# A minibinder on the basic face of a PBECR4 domain

The target, a PBECR4 domain-containing protein from Bacillus, presents a surface where lysines and an arginine surround a few leucines, partly on helices and partly on loops. A 72-residue minibinder covers this patch mainly with its second and third helices.

Target sequence: MMDKDTFANLTSKPSFDQISIQLLQEYYEAYLTPYVFKYDVNLNGKHQTIELKFNRDNFCHLLGITKIAEESKNVPERLVKNYKGNRGYDGIKKGRITKKKLNLLHKSRYKDMKRKMVWFYLVHRLLQSPKAIEYKYQVNQIASVDIIFFDEIQKAFIHLGILKKKGKVPNVYVPSTFLVEPITQNTDGKKFIDGQPIISVTRHEKTLAKK

Starting binder: MSEKEKKELKKLFEKVLKKFEKSDGSNGSKDPDELIEELIDKVVAFMDKNGDDDFDEVQELLDMFVKLIKKR

In silico complex, binder last:
Amino acid sequence: MMDKDTFANLTSKPSFDQISIQLLQEYYEAYLTPYVFKYDVNLNGKHQTIELKFNRDNFCHLLGITKIAEESKNVPERLVKNYKGNRGYDGIKKGRITKKKLNLLHKSRYKDMKRKMVWFYLVHRLLQSPKAIEYKYQVNQIASVDIIFFDEIQKAFIHLGILKKKGKVPNVYVPSTFLVEPITQNTDGKKFIDGQPIISVTRHEKTLAKK
Amino acid sequence: MSEKEKKELKKLFEKVLKKFEKSDGSNGSKDPDELIEELIDKVVAFMDKNGDDDFDEVQELLDMFVKLIKKR
């Protein structure tokens, strides 16, 4: 079975059968949650330092697991909470939420999750030298995103949409969506970035997050 | 799905429905939403044991029984 460090260091996209949701949770826990990622950005003509923090309760939404449960005909509305937030994260960690279960719950949305899962090993690498746009003009279903970090890797555009957290601590962002657009003979993969304002981004050295 | 596997799955659904019907008029038992979640997990266990070959058929049967539980 592939471990989280092997997954993080893959040189090409794995087959879906080689990975599990629990593997991705272990990768997220080891490579993303311990850190605060800091960037200098030029947003709205002003230089700002922003902080990006990966909380455990962001994981299920990033992979589209929450959407599977929300749109399932079989999951009662009151029990959707078991597939999102910290409870969903714990359910994955403990093996209660699996690929087979999610496929049973919503076949079409499971296909969207499958695409995200096989590209997820690139998230911590994207964060090292991302390109960025301000998400100003609405494209399809992306509603709660302020900035998209992206790069072209292995014939796909990978995207991490981040959203400014409301609260007393300014300029703290959380991940809100993970999107993959493969490049094919029919599409250049730029659907979410074309026509958006390009912003400059420079990364500071990452720091350990407070416990 | 083999005839044996179809019987096994049908018995599983019938057992869950019996639990729901008994609880509706007697001592405390699980609410319908928790019974639906239990059914989902039992179907996953069935597919782990018997393979995924008839996934669409299994999913259609699950949908039907969930609707029956919700009707009550």

All structures and binding effects here are computed predictions, not experimental measurements. Each mutant is compared with the baseline, the best design up to that point. Residues numbered above 72 always belong to the target.

## Helix 3 and its surroundings

How do aspartate 48 to leucine and leucine 62 to methionine affect the binder? It probably underperforms the baseline by far. In the starting design, Asp48 forms a salt bridge with target Lys100, and Leu62 rests against Asn74 and Leu104. The mutant has no reliable pose, so neither substitution can be singled out.

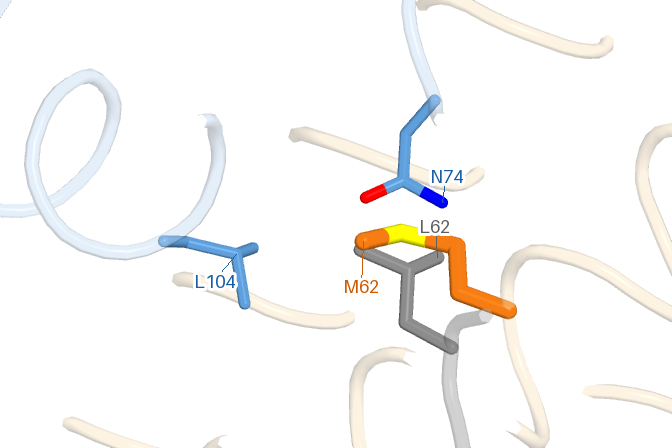
Leucine 62 to methionine near Asn74 and Leu104, with the old side chain gray, the new one orange and target residues blue. These views use one predicted model apiece and draw its polar contacts as dashes; a bond that most other predictions lack is treated as absent in the text.

Does a mutant with glutamine 59 to arginine and aspartate 63 to threonine bind better? Yes, it is predicted to bind far better, and it becomes the baseline. Gln59 touches target Leu104 and hydrogen-bonds to its backbone. The longer Arg59 instead bonds to Asn103, including its backbone, and lies against Leu104 and Lys107. Thr63 keeps the hydrogen bond to Asn74 and adds contact with Lys73. This broader fit may explain the gain, though the shares cannot be separated.

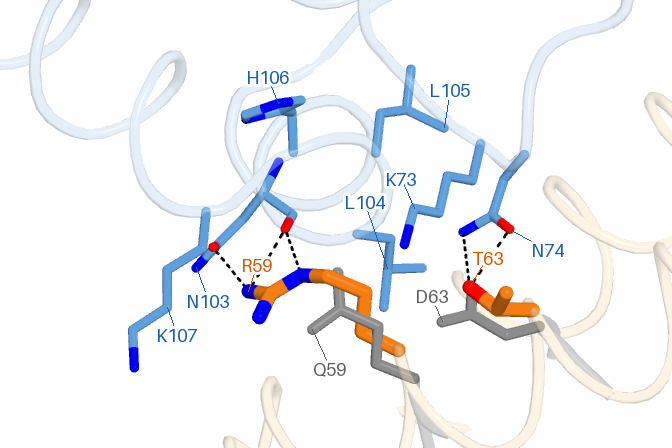
Glutamine 59 to arginine and aspartate 63 to threonine, with target Lys73, Asn74, Asn103, Leu104 and Lys107.

What do aspartate 24 to histidine and lysine 70 to arginine do to complex formation? It is predicted to be essentially unaffected. Position 24, in helix 1, has no lasting target contact either way. Position 70 merely trades grazing target Lys73 for grazing Pro76.

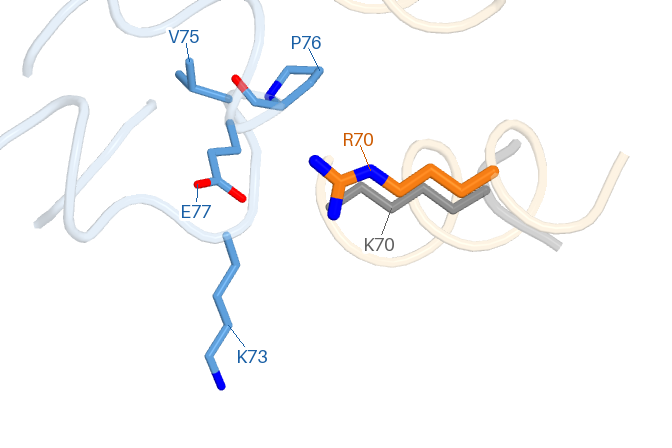
Lysine 70 to arginine near target Lys73 and Pro76.

How do phenylalanine 55 to lysine and aspartate 56 to glutamate alter the interaction? It is predicted to weaken. The Phe55 ring lies against target Lys100, Asn103 and Leu104, whereas Lys55 makes no stable contact, perhaps repelled by nearby lysines. Glu56 keeps the charge of Asp56 but loses its salt bridge to Lys107.

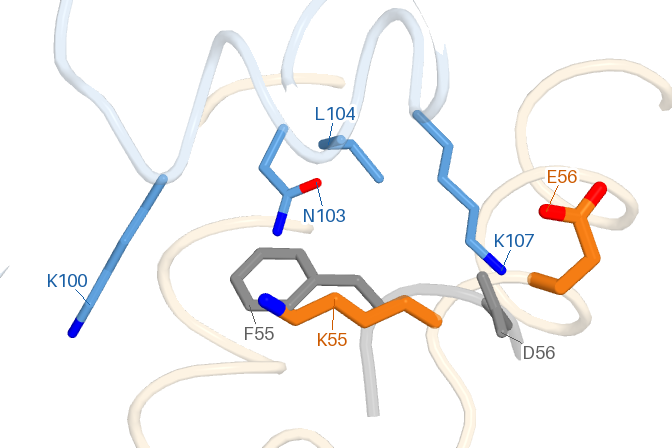
Phenylalanine 55 to lysine and aspartate 56 to glutamate, with target Lys100, Asn103, Leu104 and Lys107.

## Helix 1, the tail and the loops

What is the effect of lysine 11 to alanine and lysine 71 to alanine? The mutant probably matches the baseline. Neither position, one in helix 1 and one at the end of helix 3, holds a target contact before or after.

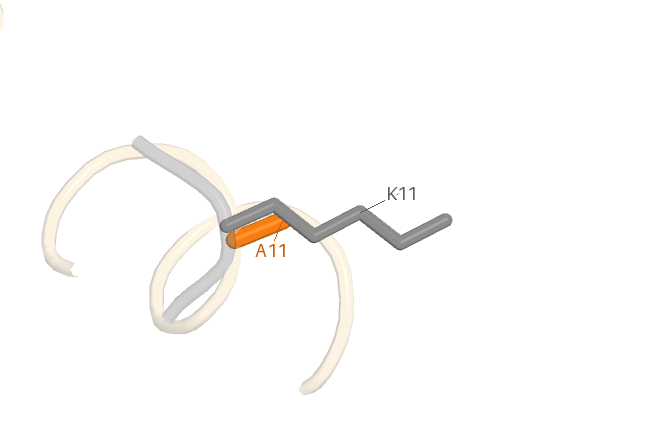
Lysine 11 to alanine, with no target residue close enough to draw.

Do lysine 30 to asparagine and aspartate 52 to valine improve binding? Yes, the predictions say so, and both are carried forward. Neither loop position steadily touches the target in the baseline or the mutant. Binder Glu34 gains contact with target Leu79, but the contacts offer no direct explanation.

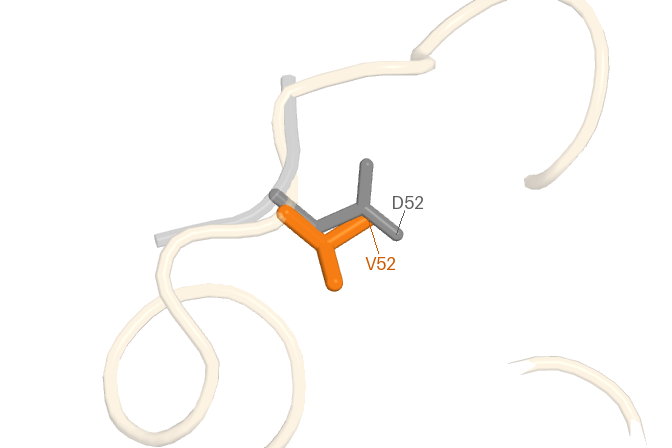
Aspartate 52 to valine, with no target residue close enough to draw.

## Along the paired helices

How does complex formation respond to glutamate 34 to aspartate and aspartate 48 to glutamate? Little change is predicted. Position 34 exchanges contact with target Leu79 for a salt bridge to Arg78. Glu48 still touches Lys100 but loses its salt bridge. These helix 2 changes may offset each other, or both may be minor.

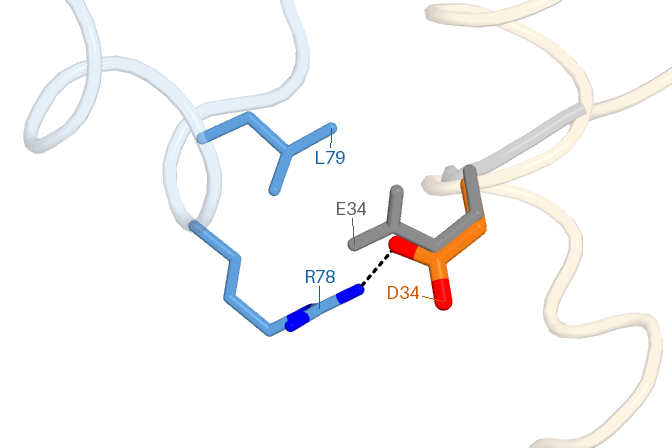
Glutamate 34 to aspartate beside target Arg78 and Leu79.

What happens to the interaction with aspartate 48 to glutamate and threonine 63 to leucine? In the model it stays about as strong. Glu48 again gives up the salt bridge to target Lys100. Leu63 keeps contact with Lys73 but loses the hydrogen bonds to Asn74. Neither polar link therefore seems essential.

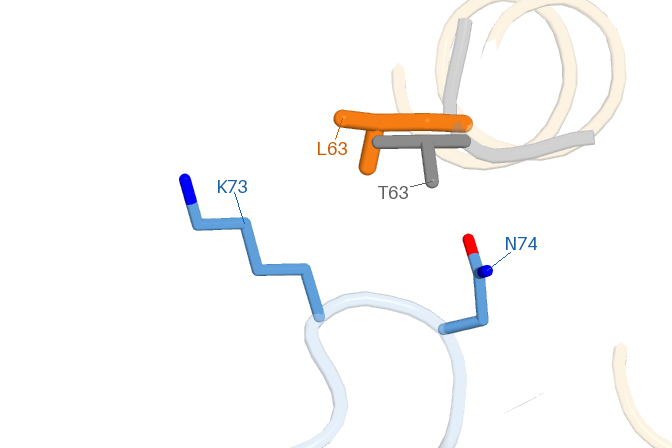
Threonine 63 to leucine beside target Lys73 and Asn74.

How does the binder fare with glutamate 34 to isoleucine and leucine 62 to aspartate? It probably falls far below the baseline. The pose changes: position 34 moves from target Leu79 to Arg96, while position 62 leaves Asn74 to touch Pro76 and pair with Arg78. A new salt bridge is no sign of improvement when the whole arrangement shifts.

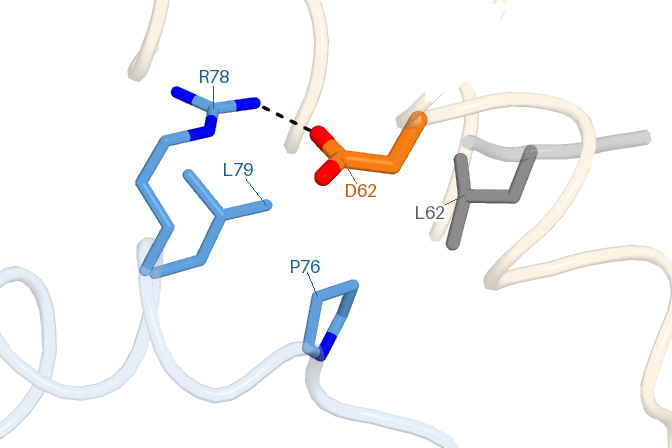
Leucine 62 to aspartate near target Pro76, Arg78 and Leu79, with the old binder laid onto the new pose.

Does the mutant carrying valine 44 to isoleucine and aspartate 48 to tyrosine outperform the baseline? No, it is expected to bind less well. Ile44 adds target Leu104 to its contacts with Lys100 and Lys101, while Tyr48 touches Lys100 without a salt bridge. Binder Met47 loses Leu104 and Glu37 loses its packing against Tyr83, suggesting that extra bulk unsettles helix 2.

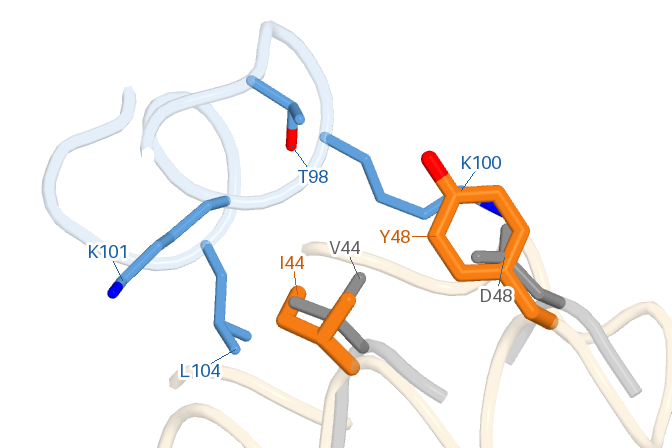
Valine 44 to isoleucine and aspartate 48 to tyrosine, with target Lys100, Lys101 and Leu104.

Is complex formation affected by isoleucine 40 to glutamine and valine 44 to alanine? It is predicted to be disfavoured. Ile40 nestles among target Asn74, Lys101 and Leu105, whereas Gln40 makes only a hydrogen bond to the Asn74 backbone. The smaller Ala44 keeps Lys101 but no longer reaches Lys100. Lost nonpolar packing is the likely cost.

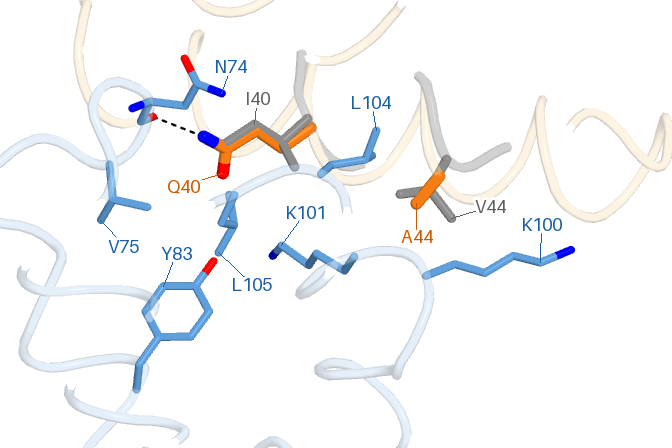
Isoleucine 40 to glutamine and valine 44 to alanine, with target Asn74, Lys100, Lys101 and Leu105.

How does the interaction change with isoleucine 40 to asparagine and aspartate 56 to serine? The computed interaction is greatly diminished, and no dependable pose emerges. Asparagine is a polar replacement for the side chain that meets target Leu105, and serine cannot form a salt bridge with Lys107. Either could be responsible.

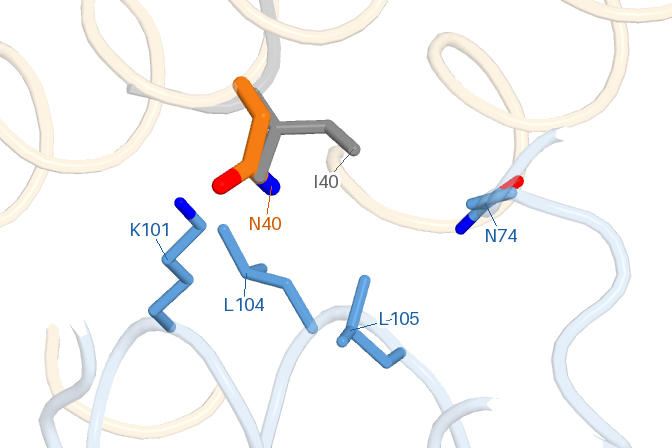
Isoleucine 40 to asparagine, laid onto the earlier design's pose, near target Asn74, Lys101, Leu104 and Leu105.

## Facing the target's lysines and arginine

How do leucine 39 to isoleucine and aspartate 41 to asparagine compare with the baseline? The mutant probably performs about the same. Position 39 stays clear of the target. Asn41 replaces the salt bridge to target Lys101 with a hydrogen bond, which may suffice because binder Glu37 still pairs with that lysine.

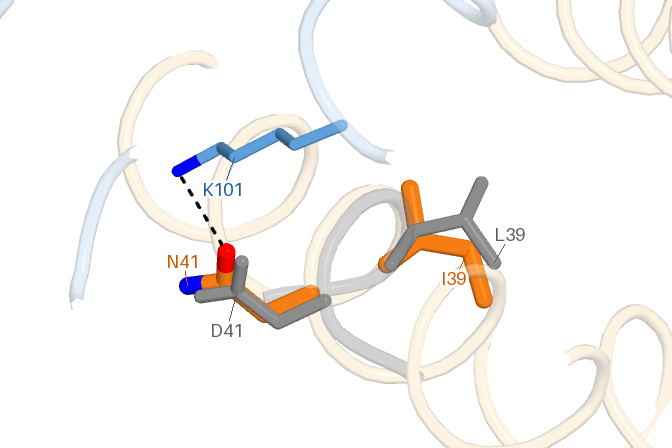
Aspartate 41 to asparagine and leucine 39 to isoleucine, with target Lys101.

Is binding better with aspartate 56 to tyrosine and leucine 62 to glutamate? No, it is predicted to be far worse, with no trustworthy pose. Tyrosine removes the acidic partner of target Lys107, and glutamate puts a charge where leucine meets Asn74. Every mutant at either position loses ground, though always with a second substitution present.

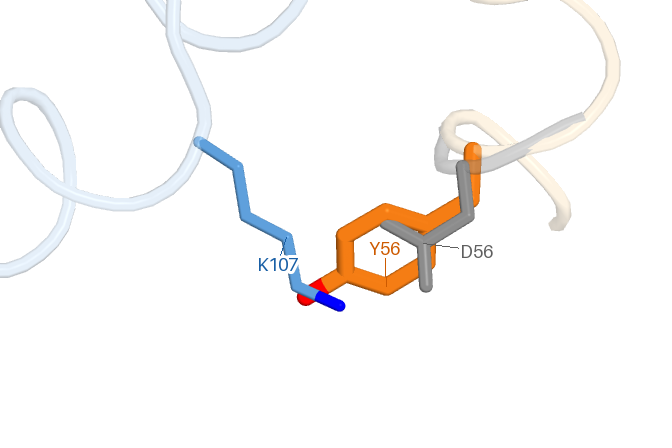
Aspartate 56 to tyrosine, laid onto the earlier design's pose, near target Lys107.

What follows for complex formation from glutamate 34 to proline and valine 44 to isoleucine? The model finds it less favourable. Pro34 loses target Leu79 and, lacking a backbone NH, may disturb helix 2. Ile44 trades Lys100 for Leu104, while binder Ile40 loses contact with Asn74 and Leu105.

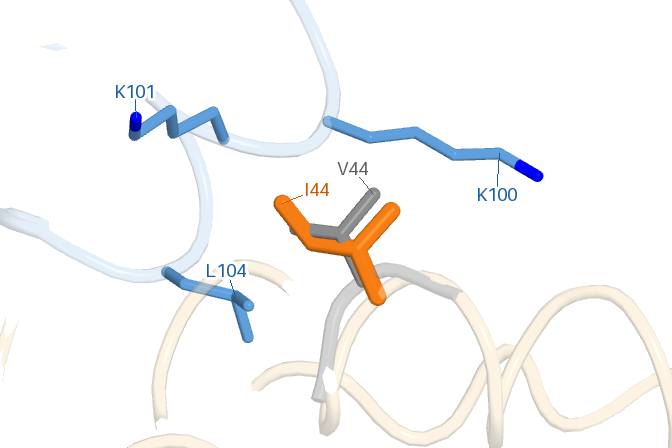
Valine 44 to isoleucine among target Lys100, Lys101 and Leu104.

What do aspartate 33 to glutamate and aspartate 41 to glutamate do to the interaction? It is predicted to be diminished. The salt bridges to target Arg78 and Lys101 survive, but position 33 loses Leu79, and binder Glu37 loses its hydrogen bond and packing with Tyr83. The longer acids may shift helix 2 despite preserving charge.

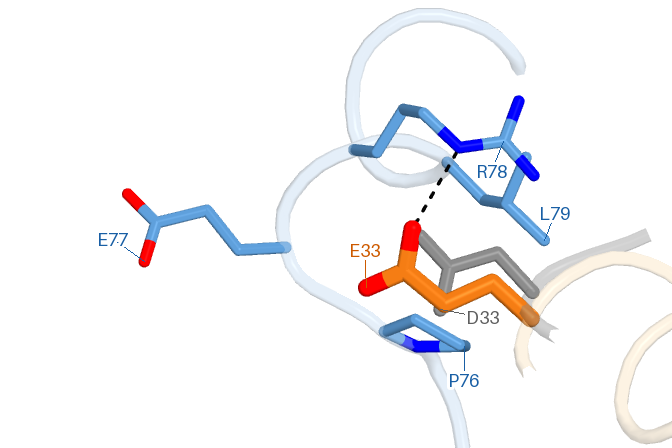
Aspartate 33 to glutamate beside target Pro76, Arg78 and Leu79.

## The whole interface

The best design carries glutamine 59 to arginine, aspartate 63 to threonine, lysine 30 to asparagine and aspartate 52 to valine. It is predicted to bind far better than the start, with a confidently modelled interface.

Final binder: MSEKEKKELKKLFEKVLKKFEKSDGSNGSNDPDELIEELIDKVVAFMDKNGVDDFDEVRELLTMFVKLIKKR

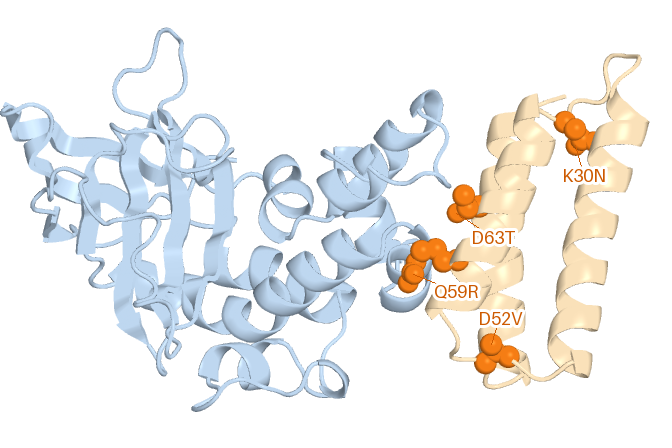
The final complex, with the target pale blue, the binder pale orange and side chains that differ from the start as orange spheres.

The predictions favour a closely fitted nonpolar centre: binder Ile40 against target Leu105, Val44 against Lys100 and Lys101, Phe55 against Leu104, and Leu62 against Asn74. Around it, they favour acids facing basic residues, with Asp33 at Arg78, Glu37 at Lys101 and Asp56 at Lys107. Arg59, reaching target Asn103, is favoured together with Thr63, although leucine also serves at 63. Position 41 accepts asparagine, and position 48 accepts glutamate.

Because substitutions come in pairs, individual preferences remain inferences. The predictions argue against polar residues at binder positions 40 and 62, lysine at 55, resizing Val44, replacing Asp56, proline at 34, bulky uncharged residues at 48, and lengthening Asp33 and Asp41 together.